Biochemist: Which surface does the binder cover on this bacterial DUF985 domain-containing protein? Here are the sequences.

Target: MIFNKEEIIKHFGLEPLEFEGGYYKQTYIKSEGENIVSTCIYYLLTDDTKSILHRLKNDEIYHFYLGDPVQLTILGQNSKNIILGNNIFDGEQLQFVVRAREWQGSCLIKGGKWALLGTTMAPGFKLEDFELGIKEKLMIEYPKFSNEIKNLS

Starting minibinder: QRRRRNMTRLEAIEELMRELHNAVKAANKTYDETDDETVTEIYDILYDGIEIARAELREIRRQ

Folding the sequences together gives this model.
């Protein structure tokens, strides 16, 4: 890594993402009246932050830009872990779509320092579409992922 | 005399929803550390508040 997390935060003007975790900056918003057609953000995970389990009413497209690999946990009809990263020939993905209403959470792979991602939503992000996960309910519904749920709650 | 811009109803409900989410996050952390039944009751009340705010935000945007 050429840069540390503090330099990344300062360079992009990132702010803490209060209830989900990590750091972000909205870089794009298109509105038509009260409808938010699309939004894009930079999203930074660090060794001391996580994306706490949540779900959104609409699809969210992840883009891996820089840094260390990220484990993204998806809970739903086909629950799984995937790795966002640049090692594309070893199963790491540069882009991944979390489908509407799937639970999602993420953290750096052990030993990582930071990862800079982007996300795109269309329709765009609205706070009323955000739902924070309830640990006990998720563990009952997705018992095979109890360790991930404990880590991302 | 300088007038402050009143928050729109949308902005006001969004602000309340953000504060409720922060409280839910704190309650989750406290429950993980203590297993306290009272924290679970507080969590349920906060969640109900979030659902009220969510419904209202959706209604405002339909108008």
């Amino acid at each position: 890594m050429i840069f540390n997390k503090e330099e990344i935060i300062k360079h992009f003007g990132l702010e803490p993402l209060e209830f989900e975790g990590g750091y972000y900056k909205q870089t794009y918003i298109k509105s038509e009246g009260e409808n938010i057609v699309s939004t894009c953000i930079y999203y930074l995970l660090t060794d001391d932050t996580k994306s706490i389990l949540h779900r959104l009413k609409n699809d969210e497209i992840y883009h891996f830009y820089l840094g260390d690999p990220v484990q993204l946990t998806i809970l739903g009809q086909n629950s799984k872990n995937i790795i966002l990263g640049n090692n594309i020939f070893d199963g790491e993905q540069l882009q991944f779509v979390v489908r509407a209403r799937e639970w999602q959470g993420s953290c750096l792979i052990k030993g990582g320092k930071w990862a800079l991602l982007g996300t795109t939503m269309a329709p765009g992000f609205k706070l009323e579409d955000f739902e924070l996960g309830i640990k006990e309910k998720l563990m009952i519904e997705y018992p095979k992922f109890s360790n991930e749920i404990k880590n991302l709650s | 005399q300088r007038r402050r811009r009143n928050m729109t109803r949308l902005e006001a409900i969004e602000e309340l929803m953000r504060e409720l989410h922060n409280a839910v996050k704190a309650a989750n952390k406290t429950y993980d550390e203590t297993d306290d039944e009272t924290v679970t009751e507080i969590y349920d009340i906060l969640y109900d508040g979030i659902e009220i705010a969510r419904a209202e935000l959706r209604e405002i945007r339909r108008q």

Structural biologist: Its two helices cover a hydrophobic patch formed by the target's F19, L127, F130, L132 and I134, bordered by charged residues such as E128, K135 and E136. All structures and binding effects here are predicted by a model, so none should be taken as an experimental result.

Biochemist: What do the binder swaps L10I, R18K, Y31S and R54Q do in the opening round?

Structural biologist: They are predicted to be tolerated, scoring level with the start, which remains the baseline. K18 still lies against the target's F19 and L127, and Q54 preserves the hydrogen bonds to the backbone of target E128 and F130. S31 adds one to target K135, while I10 sits outside the interface.

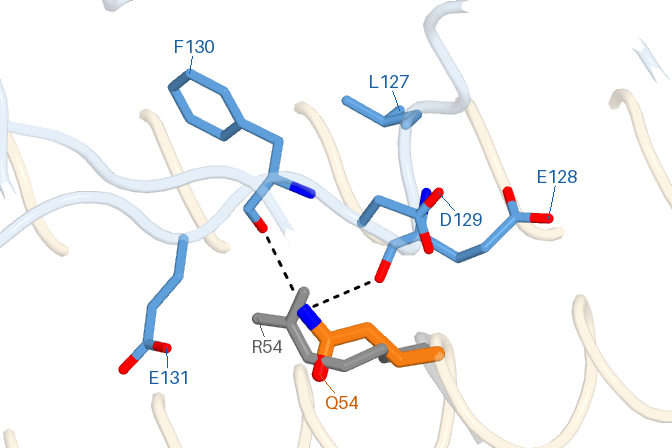
R54Q near target E128 and F130, with the old side chain gray, the new one orange and target residues blue. Only one of the repeated predictions is pictured each time, with dashes for its possible hydrogen bonds; a bond that most other predictions lack is treated as absent in the text.

Biochemist: How about E14Q, V24G, D32E and L57A?

Structural biologist: That set scores below the baseline. The model cannot place it reliably, so I can only infer why: glycine and alanine offer less surface where V24 met target L132 and L57 met target E128. Lengthening D32 might also disturb its salt bridge with target K135.

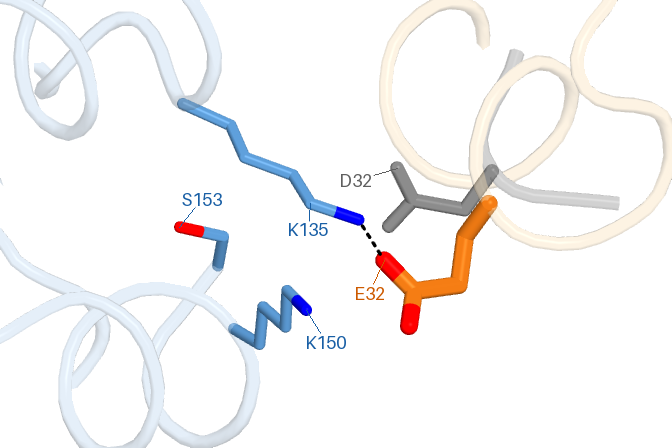
D32E beside target K135, K150 and S153.

Biochemist: And E14F, R18F and K25N?

Structural biologist: Predicted binding is much weaker, with no dependable placement. The original residues rested on target L127 or F19, and K25 also hydrogen-bonded to the backbone of target E18. Rigid rings may fit poorly here, and asparagine may be too short.

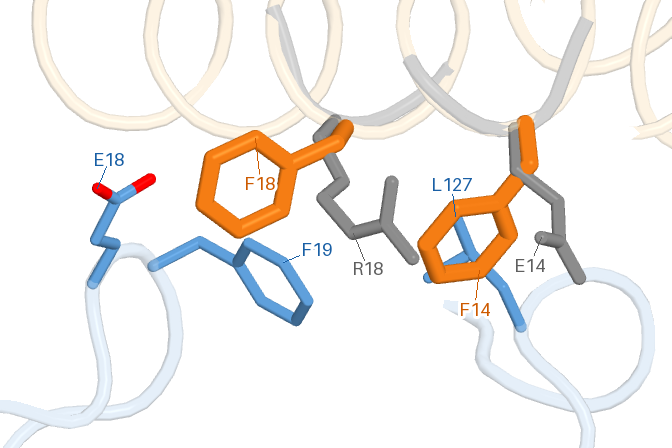
R18F and E14F laid onto the earlier pose, near target E18, F19 and L127.

Biochemist: What happens with L10M, R18K and N28S?

Structural biologist: They are expected to hurt, and the pose becomes uncertain. R18K appeared in the neutral first round, so suspicion falls on the other swaps. Yet L10 had no stable target contact and N28 only grazed target G133, leaving the cause unclear.

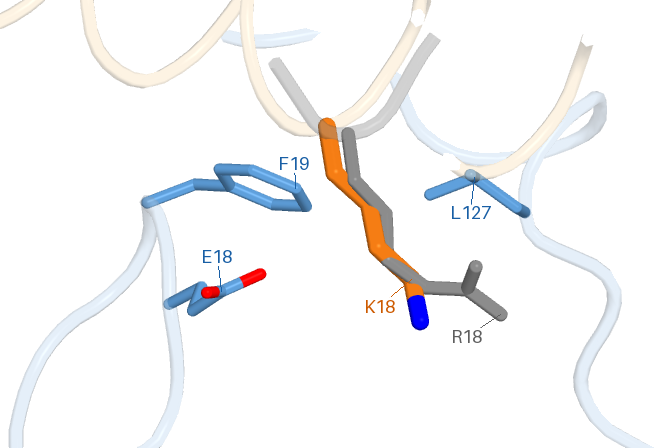
R18K beside target E18, F19 and L127.

Biochemist: Next come N22K, V24F, K25N and L57W.

Structural biologist: This combination is predicted to be very damaging, with no trustworthy pose. Large rings replace V24 and L57, possibly crowding target L132 and E128. N25 may again fall short of the target's E18 backbone.

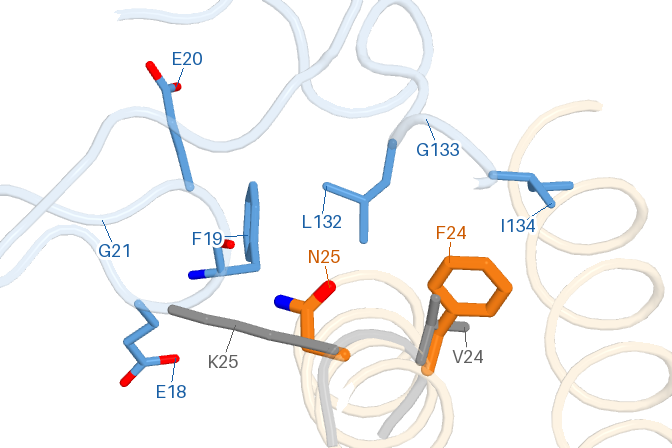
K25N and V24F laid onto the earlier pose, near target E18, F19 and L132.

Biochemist: What of E14G, M17A, L57I and R58E?

Structural biologist: The variant scores far below the baseline and cannot be positioned with confidence. Glycine and alanine remove side chains that covered target L127. R58 formed a salt bridge with target D129, so glutamate there would probably face repulsion.

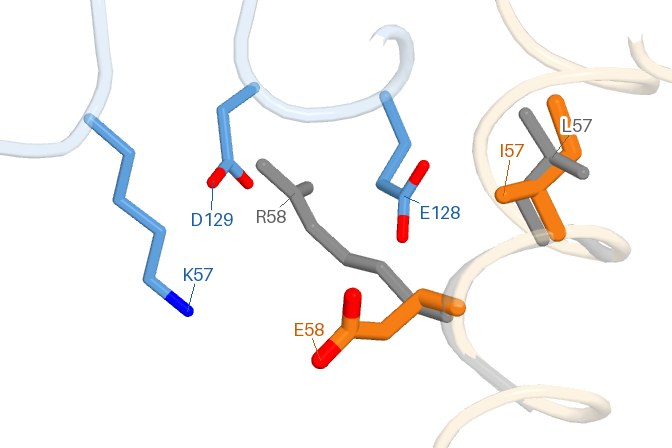
R58E and L57I laid onto the earlier pose, near target K57, E128 and D129.

Biochemist: How do E14A, H21K and R61E fare?

Structural biologist: Together they are expected to hurt badly, and the model finds no convincing arrangement. H21 lay against target F19 and F130, an oily setting for lysine's charge. R61E turns the salt-bridge partner of target E128 into an acid.

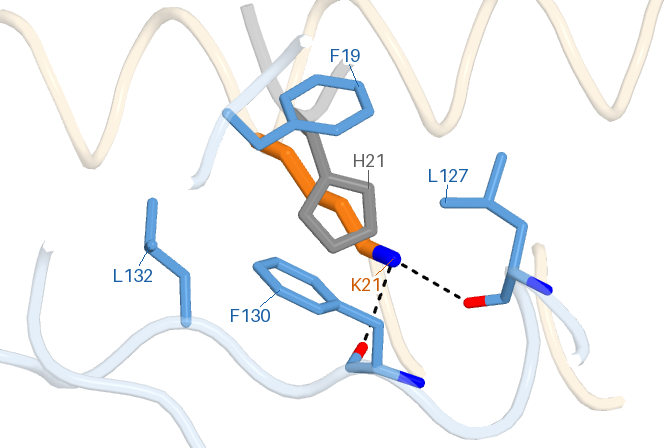
H21K among target F19, L127, F130 and L132.

Biochemist: What about H21F, K25R and Y31S?

Structural biologist: They are predicted to be advantageous and become the new baseline. F21 retains histidine's contacts with target F19 and F130 and also reaches L127 and L132, plausibly because a nonpolar ring suits this patch. R25 preserves lysine's contacts. Where Y31 leaned on target E136, S31 hydrogen-bonds to it and to K135. No swap is tested alone, so the credit stays with the group.

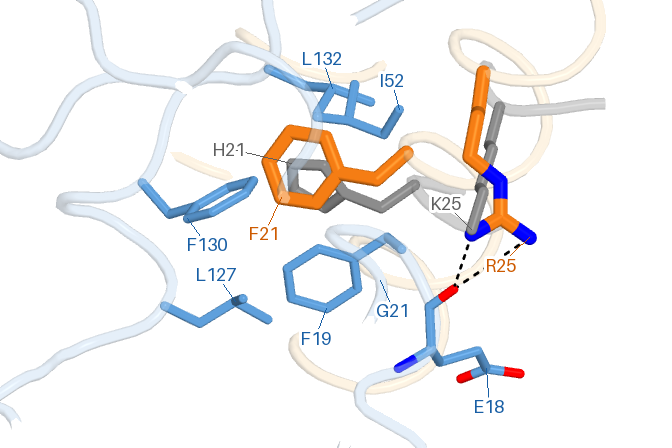
H21F and K25R near target E18, F19, L127, F130 and L132.

Biochemist: From there, what do M17K, L57F and R58K give?

Structural biologist: Much weaker predicted binding, and an unreliable pose. M17K puts a charge beside the target's hydrophobic L127. The other swaps alter residues that met target E128, and lysine may not reproduce R58's hydrogen bond to its backbone.

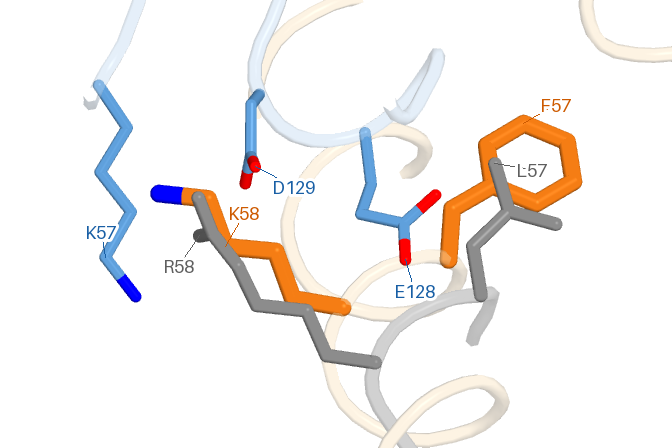
R58K and L57F laid onto the earlier pose, near target K57, E128 and D129.

Biochemist: And M17L, R18K, R54K and R62K?

Structural biologist: This design scores far above the baseline and replaces it. L17 stays on target L127 but leaves E128, K18 matches arginine's contacts, and K54 keeps the hydrogen bond to the target's F130 backbone while losing that to E128. K62 has no stable contact.

Elsewhere, binder R25 reaches target I52. Like-charge pairings of binder E14 with target E128 and binder R58 with target K57 disappear, though so does the salt bridge to target D129. Reduced repulsion may contribute, but the contacts only partly explain so large a gain.

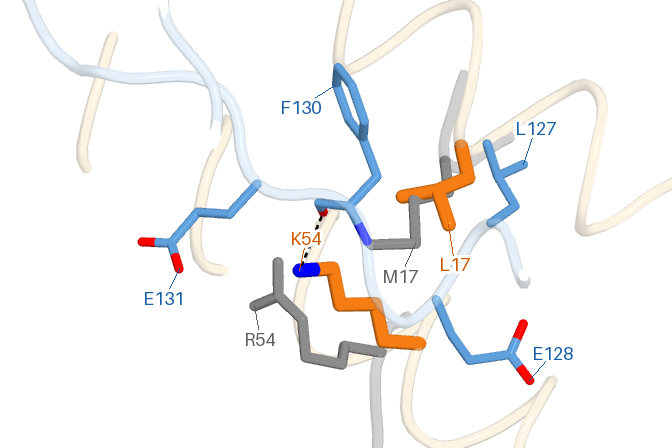
R54K and M17L near target L127, E128 and F130.

Biochemist: What follows from A23G, V39A, E51D and I60V?

Structural biologist: Predicted binding is stronger, so all four carry forward into the baseline. Each shortens a side chain, and none has a lasting target contact before or after, so the interface offers no explanation.

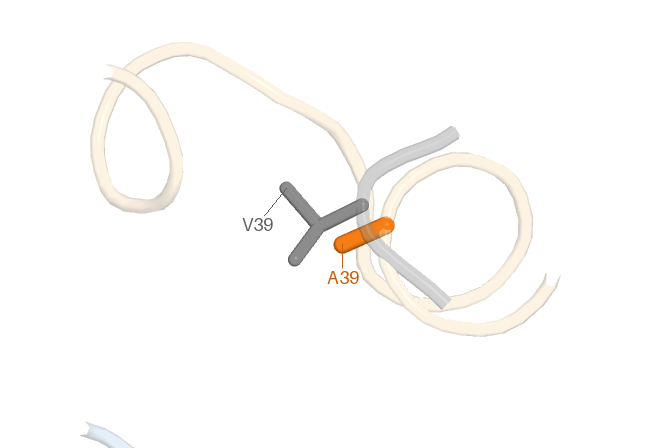
V39A, with no target residue close enough to draw.

Biochemist: How does the round with F21Y, K54N, R58T and Q63R go?

Structural biologist: It is predicted to be very harmful. Y21 gains a hydrogen bond to the target's F130 backbone and a contact with E131, but loses L127, as does binder K18. The shorter N54 and T58 give up their hydrogen bonds to the target backbone, and R63 merely brushes target E34. The new bond apparently cannot offset these losses.

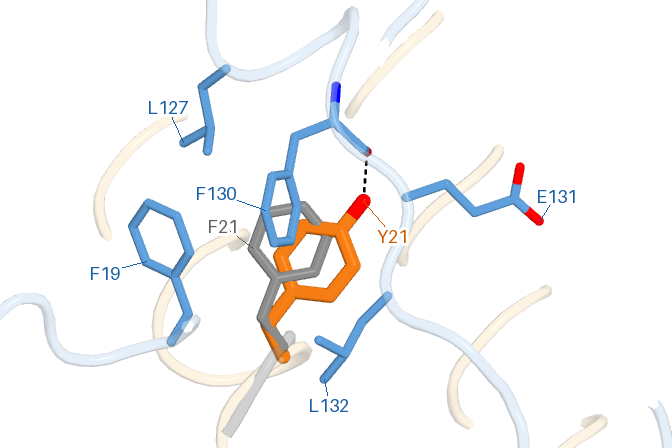
F21Y among target F19, L127, F130, E131 and L132.

Biochemist: What about L17I, N22T, N28D and R61Q?

Structural biologist: They score well below the baseline. N28 hydrogen-bonded to the backbone of target G133 and K135; D28 loses the G133 bond and brings negative charge near target E136. Q61 gives up the salt bridge with target E128. I17 still meets target L127, but binder F21 slips off it, and binder R58 loses target E128.

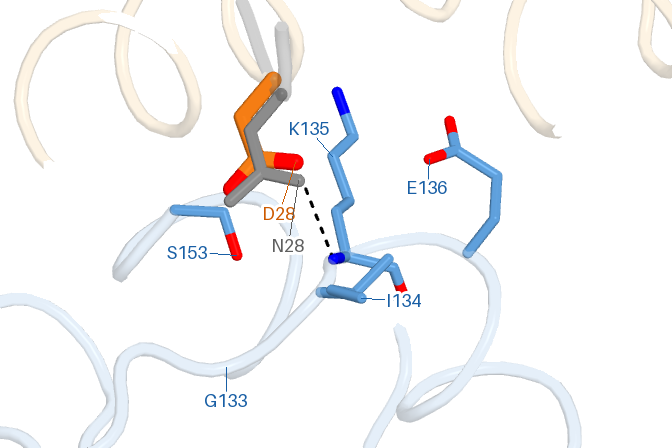
N28D beside target G133, K135 and E136.

Biochemist: And T8E, E33K, E41A and G49R?

Structural biologist: These are expected to hurt severely, with no reliable pose. None of the original residues consistently touched the target, so contacts cannot account for it. Arginine in place of glycine might disrupt how the binder's helices fit together, but that is a guess.

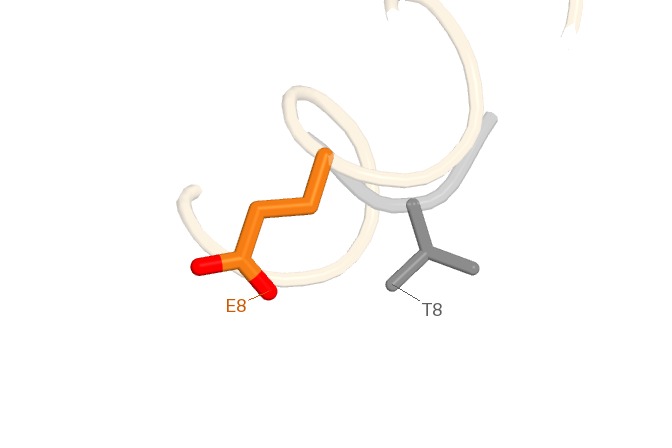
T8E laid onto the earlier pose, with no target residue close enough to draw.

Biochemist: What do F21H, D32E, Y47M and K62R do?

Structural biologist: They are predicted to be damaging. Histidine at 21 loses target L127, consistent with phenylalanine covering the patch better. E32 no longer forms a salt bridge with target K135, despite its unchanged charge. M47 still meets target I134 but lacks the hydroxyl for tyrosine's hydrogen bond to the L132 backbone.

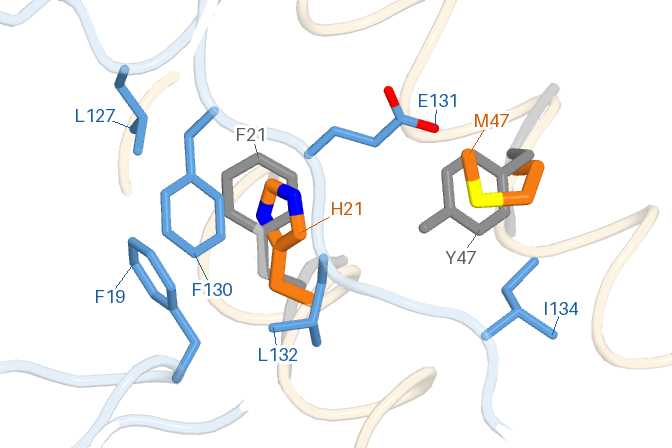
F21H and Y47M near target F19, L127, F130, L132 and I134.

Biochemist: Next are K18S, R25E, L57M and K62M.

Structural biologist: Predicted binding is far weaker. S18 and E25 only skim target F19, and the hydrogen bond from position 25 to the target's E18 backbone is gone, as expected when an acid replaces a donor. M57 stays against target E128. Gains elsewhere, including binder R58's restored salt bridge with target D129, seem insufficient to compensate.

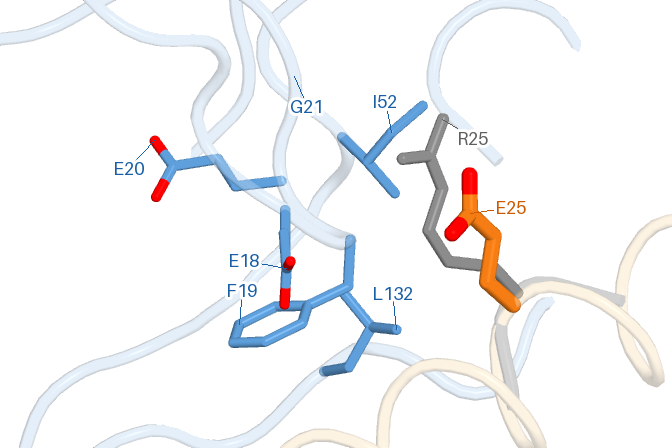
R25E near target E18, F19 and E20.

Biochemist: How about E15K, A27T and T40K?

Structural biologist: They are predicted to be harmless but bring no gain, so the baseline stands. Neither the old nor the new side chains settle against the target, which probably explains why even a charge reversal is accepted.

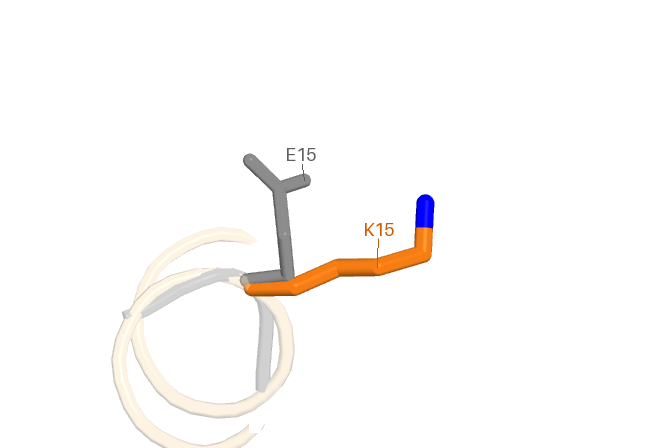
E15K, with no target residue close enough to draw.

Biochemist: And E14V, Y43V and R58H?

Structural biologist: The design scores far below the baseline and adopts a different pose. V14 loses target L127, V43 loses target I134, and H58 no longer hydrogen-bonds to target E128. With the whole binder repositioned, I cannot single out one swap.

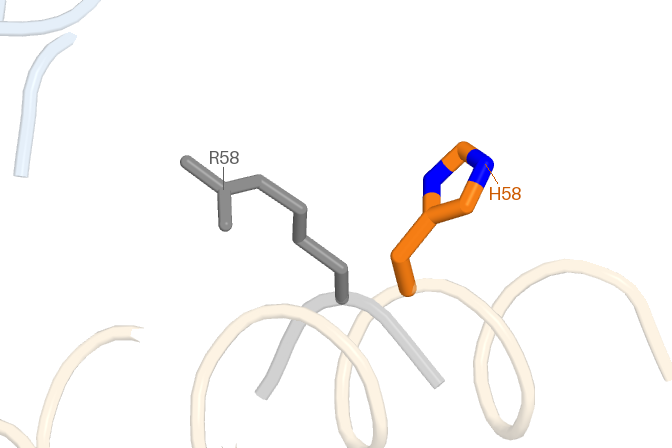
R58H with the old binder laid onto the new pose, and no target residue close enough to draw.

Biochemist: What comes of L17D, R25A and K62I?

Structural biologist: They are predicted to be highly damaging, and the placement is uncertain. Aspartate puts a charge where leucine met target L127, and alanine cannot supply R25's hydrogen bond to the target's E18 backbone.

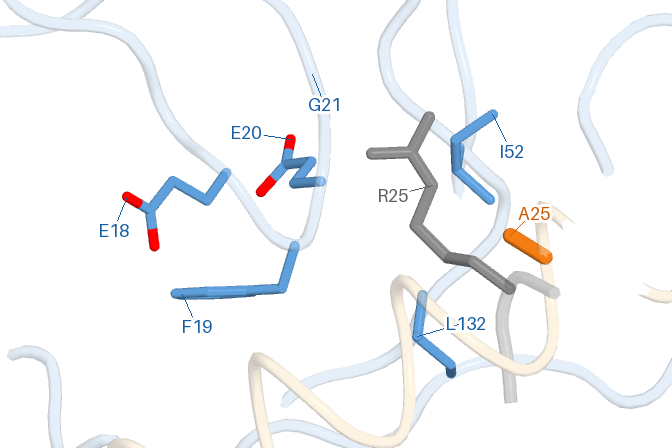
R25A laid onto the earlier pose, near target E18, F19 and I52.

Biochemist: Which design is best overall?

Structural biologist: The one combining the swaps from rounds eight, ten and eleven. It scores far above the start, with a confidently modelled interface.

Final sequence: QRRRRNMTRLEAIEELLKELFNGVRAANKTSDETDDETATEIYDILYDGIDIAKAELREVRKQ

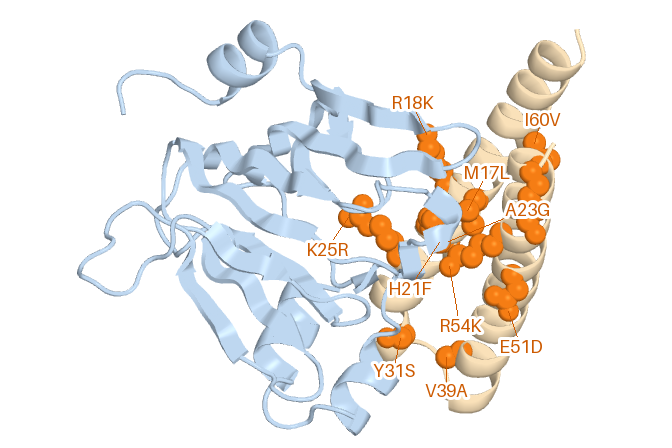
The final complex, with the target pale blue, the binder pale orange and side chains that differ from the start as orange spheres.

Biochemist: So what does this target want from a binder?

Structural biologist: The predictions favor nonpolar coverage of its hydrophobic patch: binder F21 against target F19, L127, F130 and L132, supported by binder L17 and V24, with Y43 and Y47 against target I134. Long, basic side chains at binder positions 18 and 25 suit target F19, with 25 also donating a hydrogen bond to the E18 backbone.

Around target E128 and F130, they favor binder K54, R58 and R61 for backbone hydrogen bonds and a salt bridge. Near target K135, they favor the compact polar residues N28, S31 and D32.

Because the swaps come in groups, individual preferences remain inferences. Still, the predictions argue against charges at binder positions 17 and 21, acids at 25, 28, 58 and 61, large rings at 24 and 57, and side chains too short to reach the target's backbone.